The target is 3-dehydroquinate dehydratase from Corynebacterium glutamicum.

Target sequence: MPGKILLLNGPNLNMLGKREPDIYGHDTLEDVVALATAEAAKHGLEVEALQSNHEGELIDALHNARGTHIGCVINPGGLTHTSVALLDAVKASELPTVEVHISNPHAREEFRHHSYISLAAVSVIAGAGIQGYRFAVDILANLKK

Starting minibinder: DEYLKMIKFILSILKSAVELLLEEKGQSIDDIDVKIRIDEDDDYVTFTAEFYDGDGDYHRIVIIVRKDKFPFKNQ

Predicted complex (target, then binder):
Amino acid sequence: MPGKILLLNGPNLNMLGKREPDIYGHDTLEDVVALATAEAAKHGLEVEALQSNHEGELIDALHNARGTHIGCVINPGGLTHTSVALLDAVKASELPTVEVHISNPHAREEFRHHSYISLAAVSVIAGAGIQGYRFAVDILANLKK
Amino acid sequence: DEYLKMIKFILSILKSAVELLLEEKGQSIDDIDVKIRIDEDDDYVTFTAEFYDGDGDYHRIVIIVRKDKFPFKNQ
């Protein structure tokens, strides 16, 4: 059975490519999932994807992936700086987790803050656009078992 | 040695990220002055790539690795 990566996108990421395309580009959530899936396939891995505007659905997905998935790629959206509950869910999942941010909204400023999720994540990738998701998959695929 | 393997791996990812971002604009990394920083404290290694692309737009790509959470393929 091929290993499986849980791919989570938090609030408002369903609007990627539809909202402010001059800022975020025209890539959609479907493009993100396709990109991650293609990269995972190079490593013999599958992707199970969920986007939710609801914190509890993301938490439940992490709980349900415990013991069945090999890792998690998460873009927490607006929950990045606010959700200790999501942090706790990442810890409880016991999944090695890579956190992704499509943009760096303070591109000229020092990266000042780790997200709550970054306290549990093995790695954070910010500012690489949607390609950050494929690099997150590559990181997970190269972790020691 | 495991530290060096991690550094090389993340730098290769960072270089690829810069190349792909520039390629989306039809630009080559060979024409861009990319500044790379590696900062380390007790718990983290932070890799930063900063540059102005060929259109003059500023970019900052950051990869952070938790030293105690990033196991390598050996040891």
């Amino acid at each position: 059975m091929p290993g499986k990566i849980l791919l989570l996108n938090g609030p408002n990421l369903n609007m990627l490519g539809k909202r402010e395309p001059d800022i975020y580009g025209h890539d959609t959530l479907e493009d993100v999932v396709a990109l991650a899936t293609a990269e995972a396939a190079k490593h013999g891995l599958e992707v199970e994807a969920l986007q939710s505007n609801h914190e509890g659905e993301l938490i439940d997905a992490l709980h349900n992936a415990r013991g069945t998935h090999i890792g998690c790629v998460i873009n927490p959206g607006g929950l990045t700086h606010t959700s200790v509950a999501l942090l706790d869910a990442v810890k409880a999942s016991e999944l090695p987790t890579v956190e992704v941010h499509i943009s760096n909204p303070h591109a000229r400023e020092e990266f000042r803050h780790h997200s709550y999720i970054s306290l549990a994540a093995v790695s954070v990738i910010a500012g690489a656009g949607i390609q950050g998701y494929r690099f997150a998959v590559d990181i997970l695929a190269n972790l020691k078992k | 040695d495991e530290y060096l393997k991690m550094i090389k791996f993340i730098l290769s990812i960072l270089k690829s990220a810069v190349e792909l971002l520039l390629e989306e604009k039809g630009q080559s990394i060979d024409d861009i002055d990319v500044k790379i920083r590696i900062d380390e404290d007790d718990d983290y290694v932070t890799f930063t790539a900063e540059f102005y692309d060929g259109d003059g737009d500023y970019h900052r790509i950051v990869i952070i690795v938790r030293k105690d959470k990033f196991p390598f393929k050996n040891q």

Every structure and every judgment about binding here comes from computation rather than from experiment.

The first step makes the replacements L20Y/R66L, and the modelled interface stays about the same. In the binder's first helix, L20 rests against target Q131 and F135, whereas tyrosine hydrogen-bonds to Q131 and leaves F135. On the binder's third strand, leucine at 66 trades arginine's hydrogen bond to the backbone of target L119 for nonpolar contact with A121 and V122. These exchanges may roughly cancel, and neither replacement is kept.

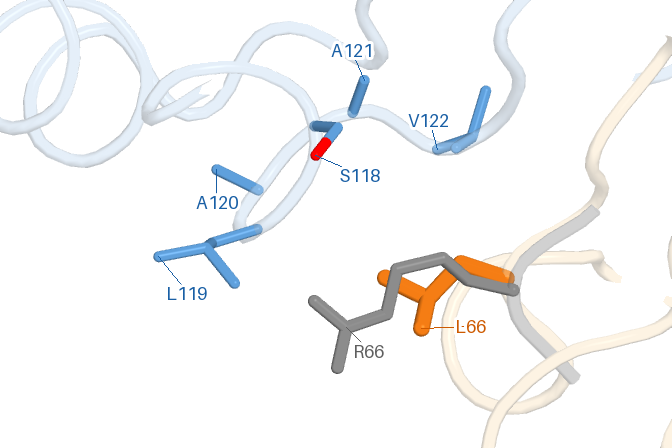
R66L beside target residues S118 to V122, with the old side chain in gray, the new one in orange and the target's residues in blue. Throughout, dashed lines are the polar contacts of just the one model drawn; the description keeps to bonds found in a majority of the models.

Taken alone, R66L also leaves the modelled interface essentially unchanged. Leucine touches target A121 and gives up the bond to L119, while the main-chain hydrogen bond with target V122 persists. Arginine's side-chain bond therefore seems dispensable. The starting design remains the running best.

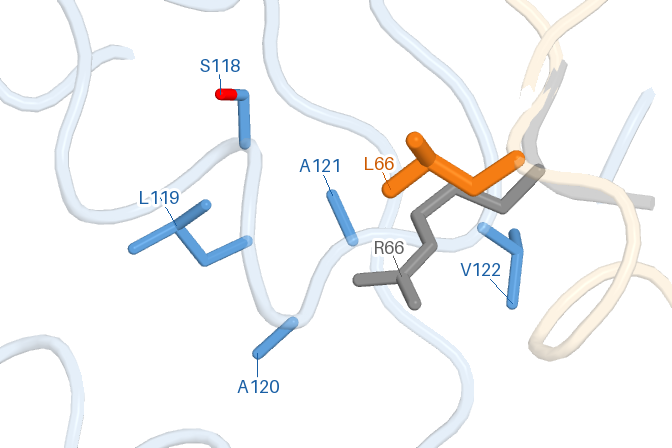
R66L near target L119, A121 and V122.

R60M, also on the third strand, makes no appreciable difference. Arginine only grazes the target around N104, A107 and E109. Methionine lies against target R108, as do binder R37 and T48, but the binder's tail loses side-chain contact with target N142 and K144. The new contacts apparently bring no net benefit, and R60 stays.

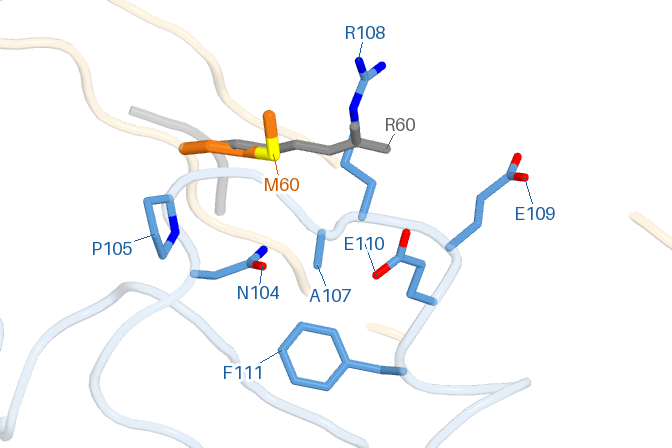
R60M with target N104, A107, R108 and E109.

With V62W, the modelled interface again holds level. Valine contributes a main-chain hydrogen bond to target A126. Tryptophan preserves it and spreads its large ring over target N104, P105, A107, F111 and A126. Losses elsewhere, including the contact between binder I13 and target I139, may offset the extra buried surface. The replacement is dropped.

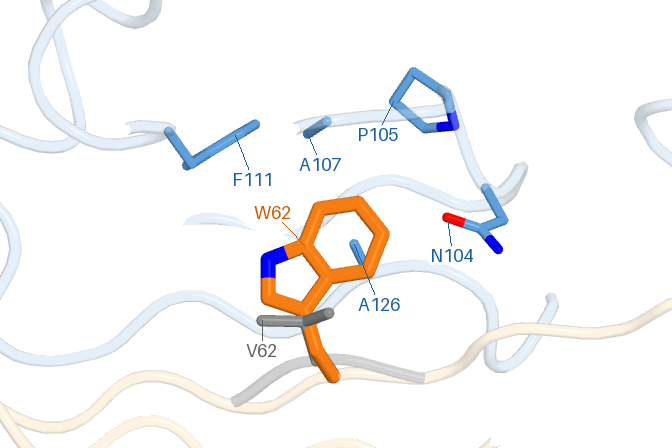
V62W among target N104, P105, A107, F111 and A126.

In the first helix, S16Y neither improves nor worsens the modelled interface. Serine and tyrosine both lean on target F135, so the larger aromatic side chain finds no additional partner. The running best keeps its serine.

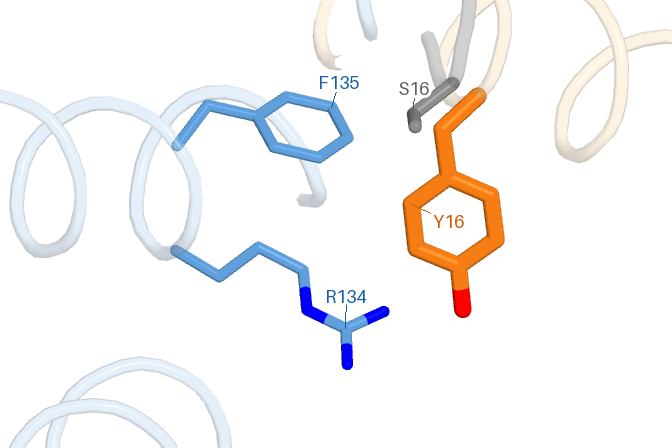
S16Y next to target R134 and F135.

At the same position, S16T improves the modelled interface slightly. Threonine also meets target F135, and its added methyl group may fit the ring a little more snugly. Far along the chain, binder P71 shifts from target K144 to L143, so the contacts do not settle where the small gain arises. The S16T design becomes the running best.

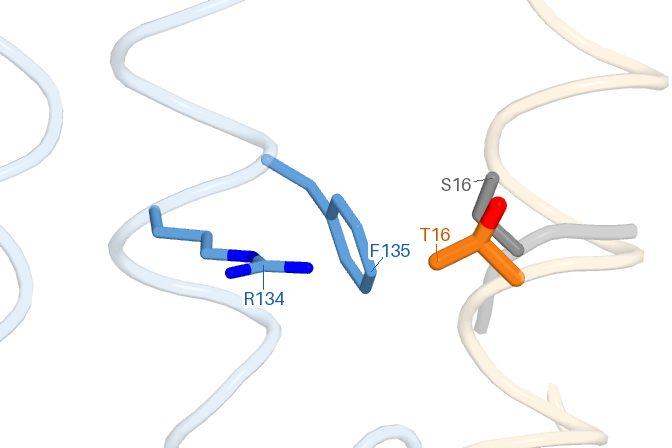
S16T next to target R134 and F135.

The next step is I64L/R66L, and the modelled interface deteriorates slightly. On the third strand, leucine at 64 retains the backbone bonds to target S123 and V124 and adds contact with R108. Leucine at 66 keeps its main-chain bond to target V122, but loses arginine's packing there and its bonds to the S118 and L119 backbones. Since R66L was neutral earlier, one plausible cause is the loss of beta-branched isoleucine, which suits a strand better than leucine does. I64L is not tested alone, however, and both replacements are discarded.

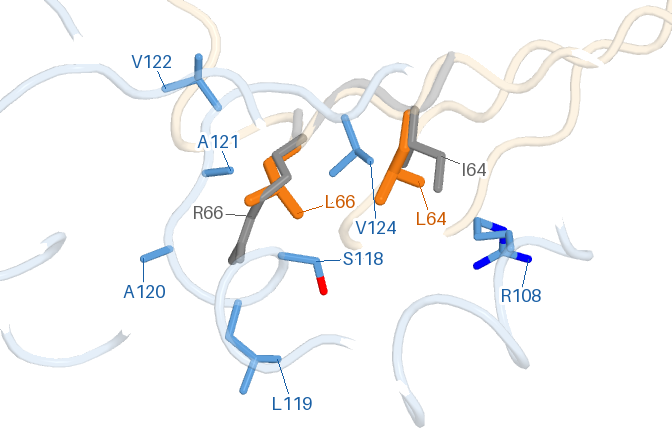
I64L/R66L with target R108, S118, L119, V122 and V124.

F72Y, in the binder's tail loop, has no clear effect. Phenylalanine just brushes target N142, and tyrosine makes no lasting contact, so its hydroxyl appears to find no partner on the target. It is not carried forward.

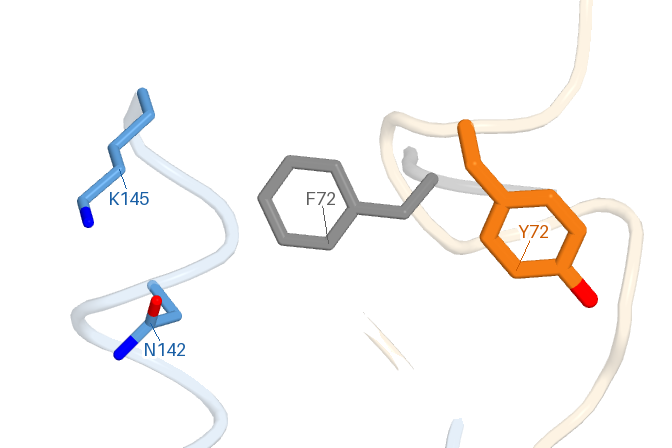
F72Y near target N142 and K145.

One residue earlier, P71H improves the modelled interface. In the running best, proline sits against target L143, while histidine lies along K144 and forms a main-chain hydrogen bond with it. Its binder neighbours also settle in, F70 against target V122 and F72 against N142. Proline restricts the backbone and lacks an amide hydrogen, so removing it may help the tail align with the end of the target chain. The bond alone is an incomplete explanation, because P71 also makes one in the starting design. P71H joins S16T in the running best.

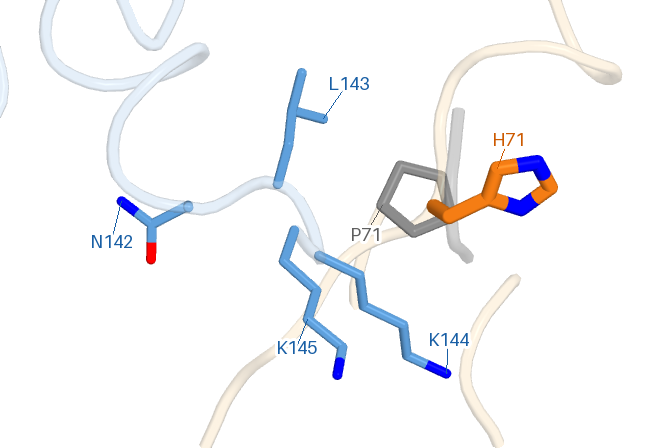
P71H alongside target N142, L143, K144 and K145.

After H71E, the modelled interface is much as before. Glutamate reproduces both the main-chain bond and the packing with target K144, but forms no salt bridge to it. That two such different side chains behave alike suggests that the backbone matters most here. H71 is retained.

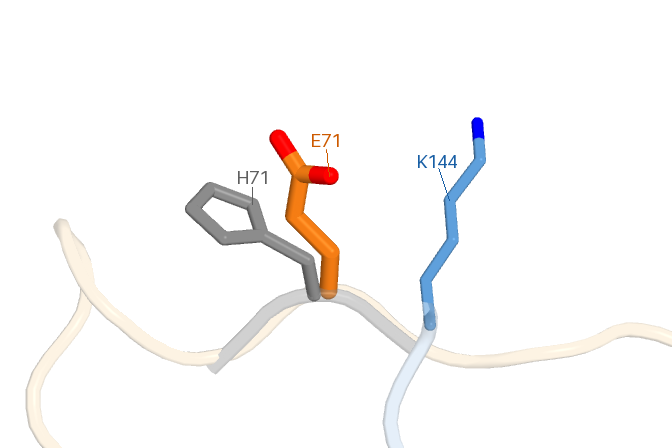
H71E beside target K144.

The pair F9R/F72Y produces no net change. In the first helix, F9 covers target D138, I139 and N142, and arginine exchanges this broad contact for a salt bridge with D138. Tyrosine at 72 now reaches target L143 as well as N142, while binder I10 loses I139. The gains may simply balance the lost packing, and neither replacement is adopted.

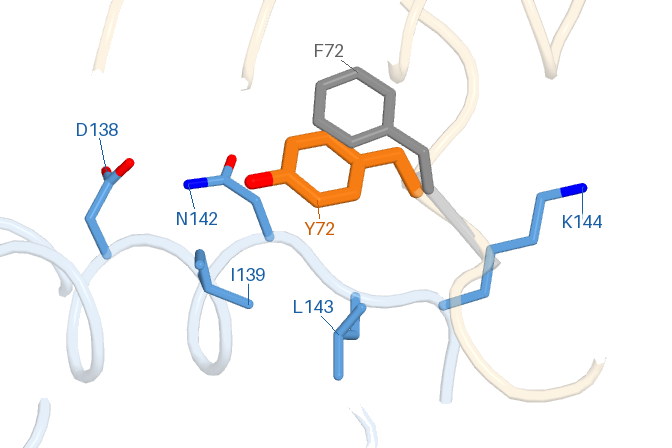
F72Y with target D138, I139, N142 and L143.

With I61V/R66N, both on the third strand, the modelled interface improves. Valine keeps isoleucine's contact with target G127 but no longer reaches A128. Asparagine maintains the main-chain bond and packing with target V122, without arginine's bond to L119. No contact is gained, so the contacts do not explain the result. Shorter side chains might let the strand seat more comfortably, but the benefit cannot be assigned to either replacement. Both enter the running best.

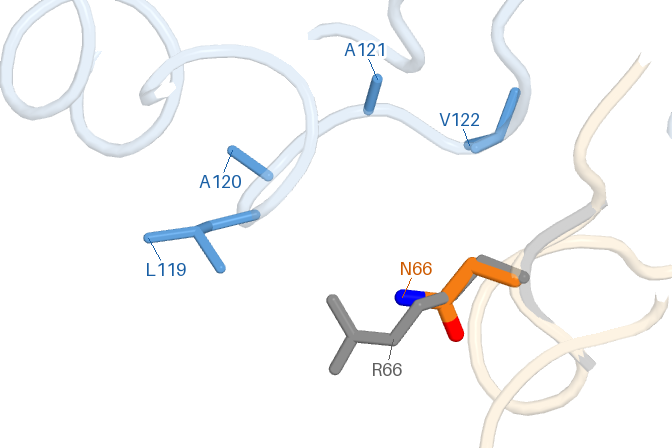
R66N near target L119, A120, A121 and V122.

I10V leaves the modelled interface about where it was. The shorter helix residue no longer reaches target I139, and the salt bridge between binder D41 and target R112 disappears, while binder F70 regains target V122. The contact from position 10 seems expendable, perhaps because other binder residues also cover I139. I10 stays.

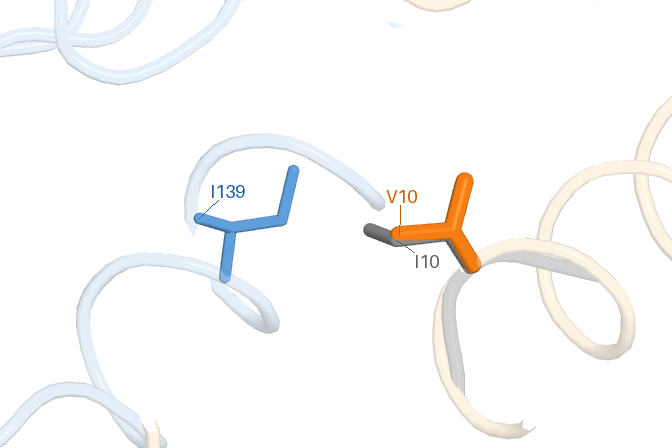
I10V opposite target I139.

N66H yields a modelled interface on a par with the running best. Histidine makes the same main-chain bond and packing with target V122 as asparagine, consistent with a position that accepts varied side chains. The replacement is not kept.

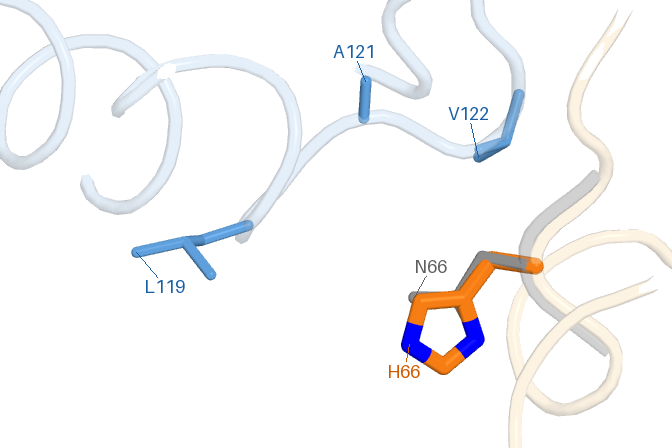
N66H near target L119, A121 and V122.

The best design overall carries S16T/I61V/R66N/P71H. Its modelled interface is greatly improved over the start and is predicted with confidence.

Final sequence: DEYLKMIKFILSILKTAVELLLEEKGQSIDDIDVKIRIDEDDDYVTFTAEFYDGDGDYHRVVIIVNKDKFHFKNQ

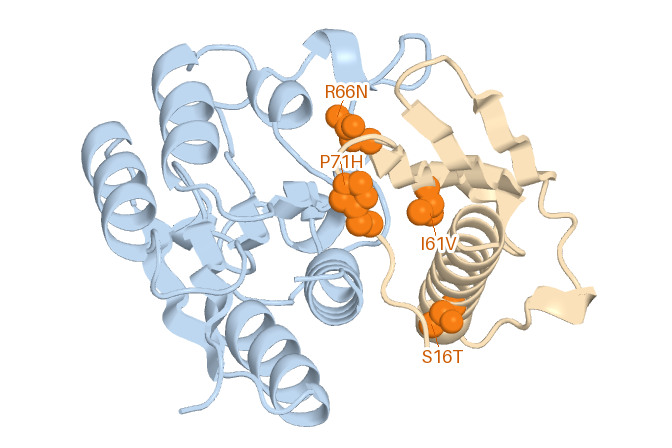
The whole final complex, with the target in pale blue, the binder in pale orange and the side chains that differ from the start as orange spheres.

The predictions favor a binder that pairs a strand with the target's V122 to A126 segment, through main-chain hydrogen bonds from binder positions 62, 64 and 66. Beta-branched nonpolar residues suit positions 61 to 64, with I63 against target I125 and I64 against F111, R112 and V124. Asparagine or histidine serves at 66, alongside valine at 61. Nearby, binder D41 and Y44 meet target R112 with a negative charge and an aromatic ring.

The binder's helix covers target F135 and I139 with the nonpolar F9, I10, I13 and A17, and threonine is slightly preferred at 16. The tail places the aromatic F70 against target I139 and L143, and bonds through the backbone at 71 and 73 to target K144 and N142, with either histidine or glutamate acceptable at 71. The predictions argue against proline at 71 and, mildly, against leucines at 64 and 66 together. They show no advantage for large aromatic residues at 16 or 62, even where the ring touches more of the target.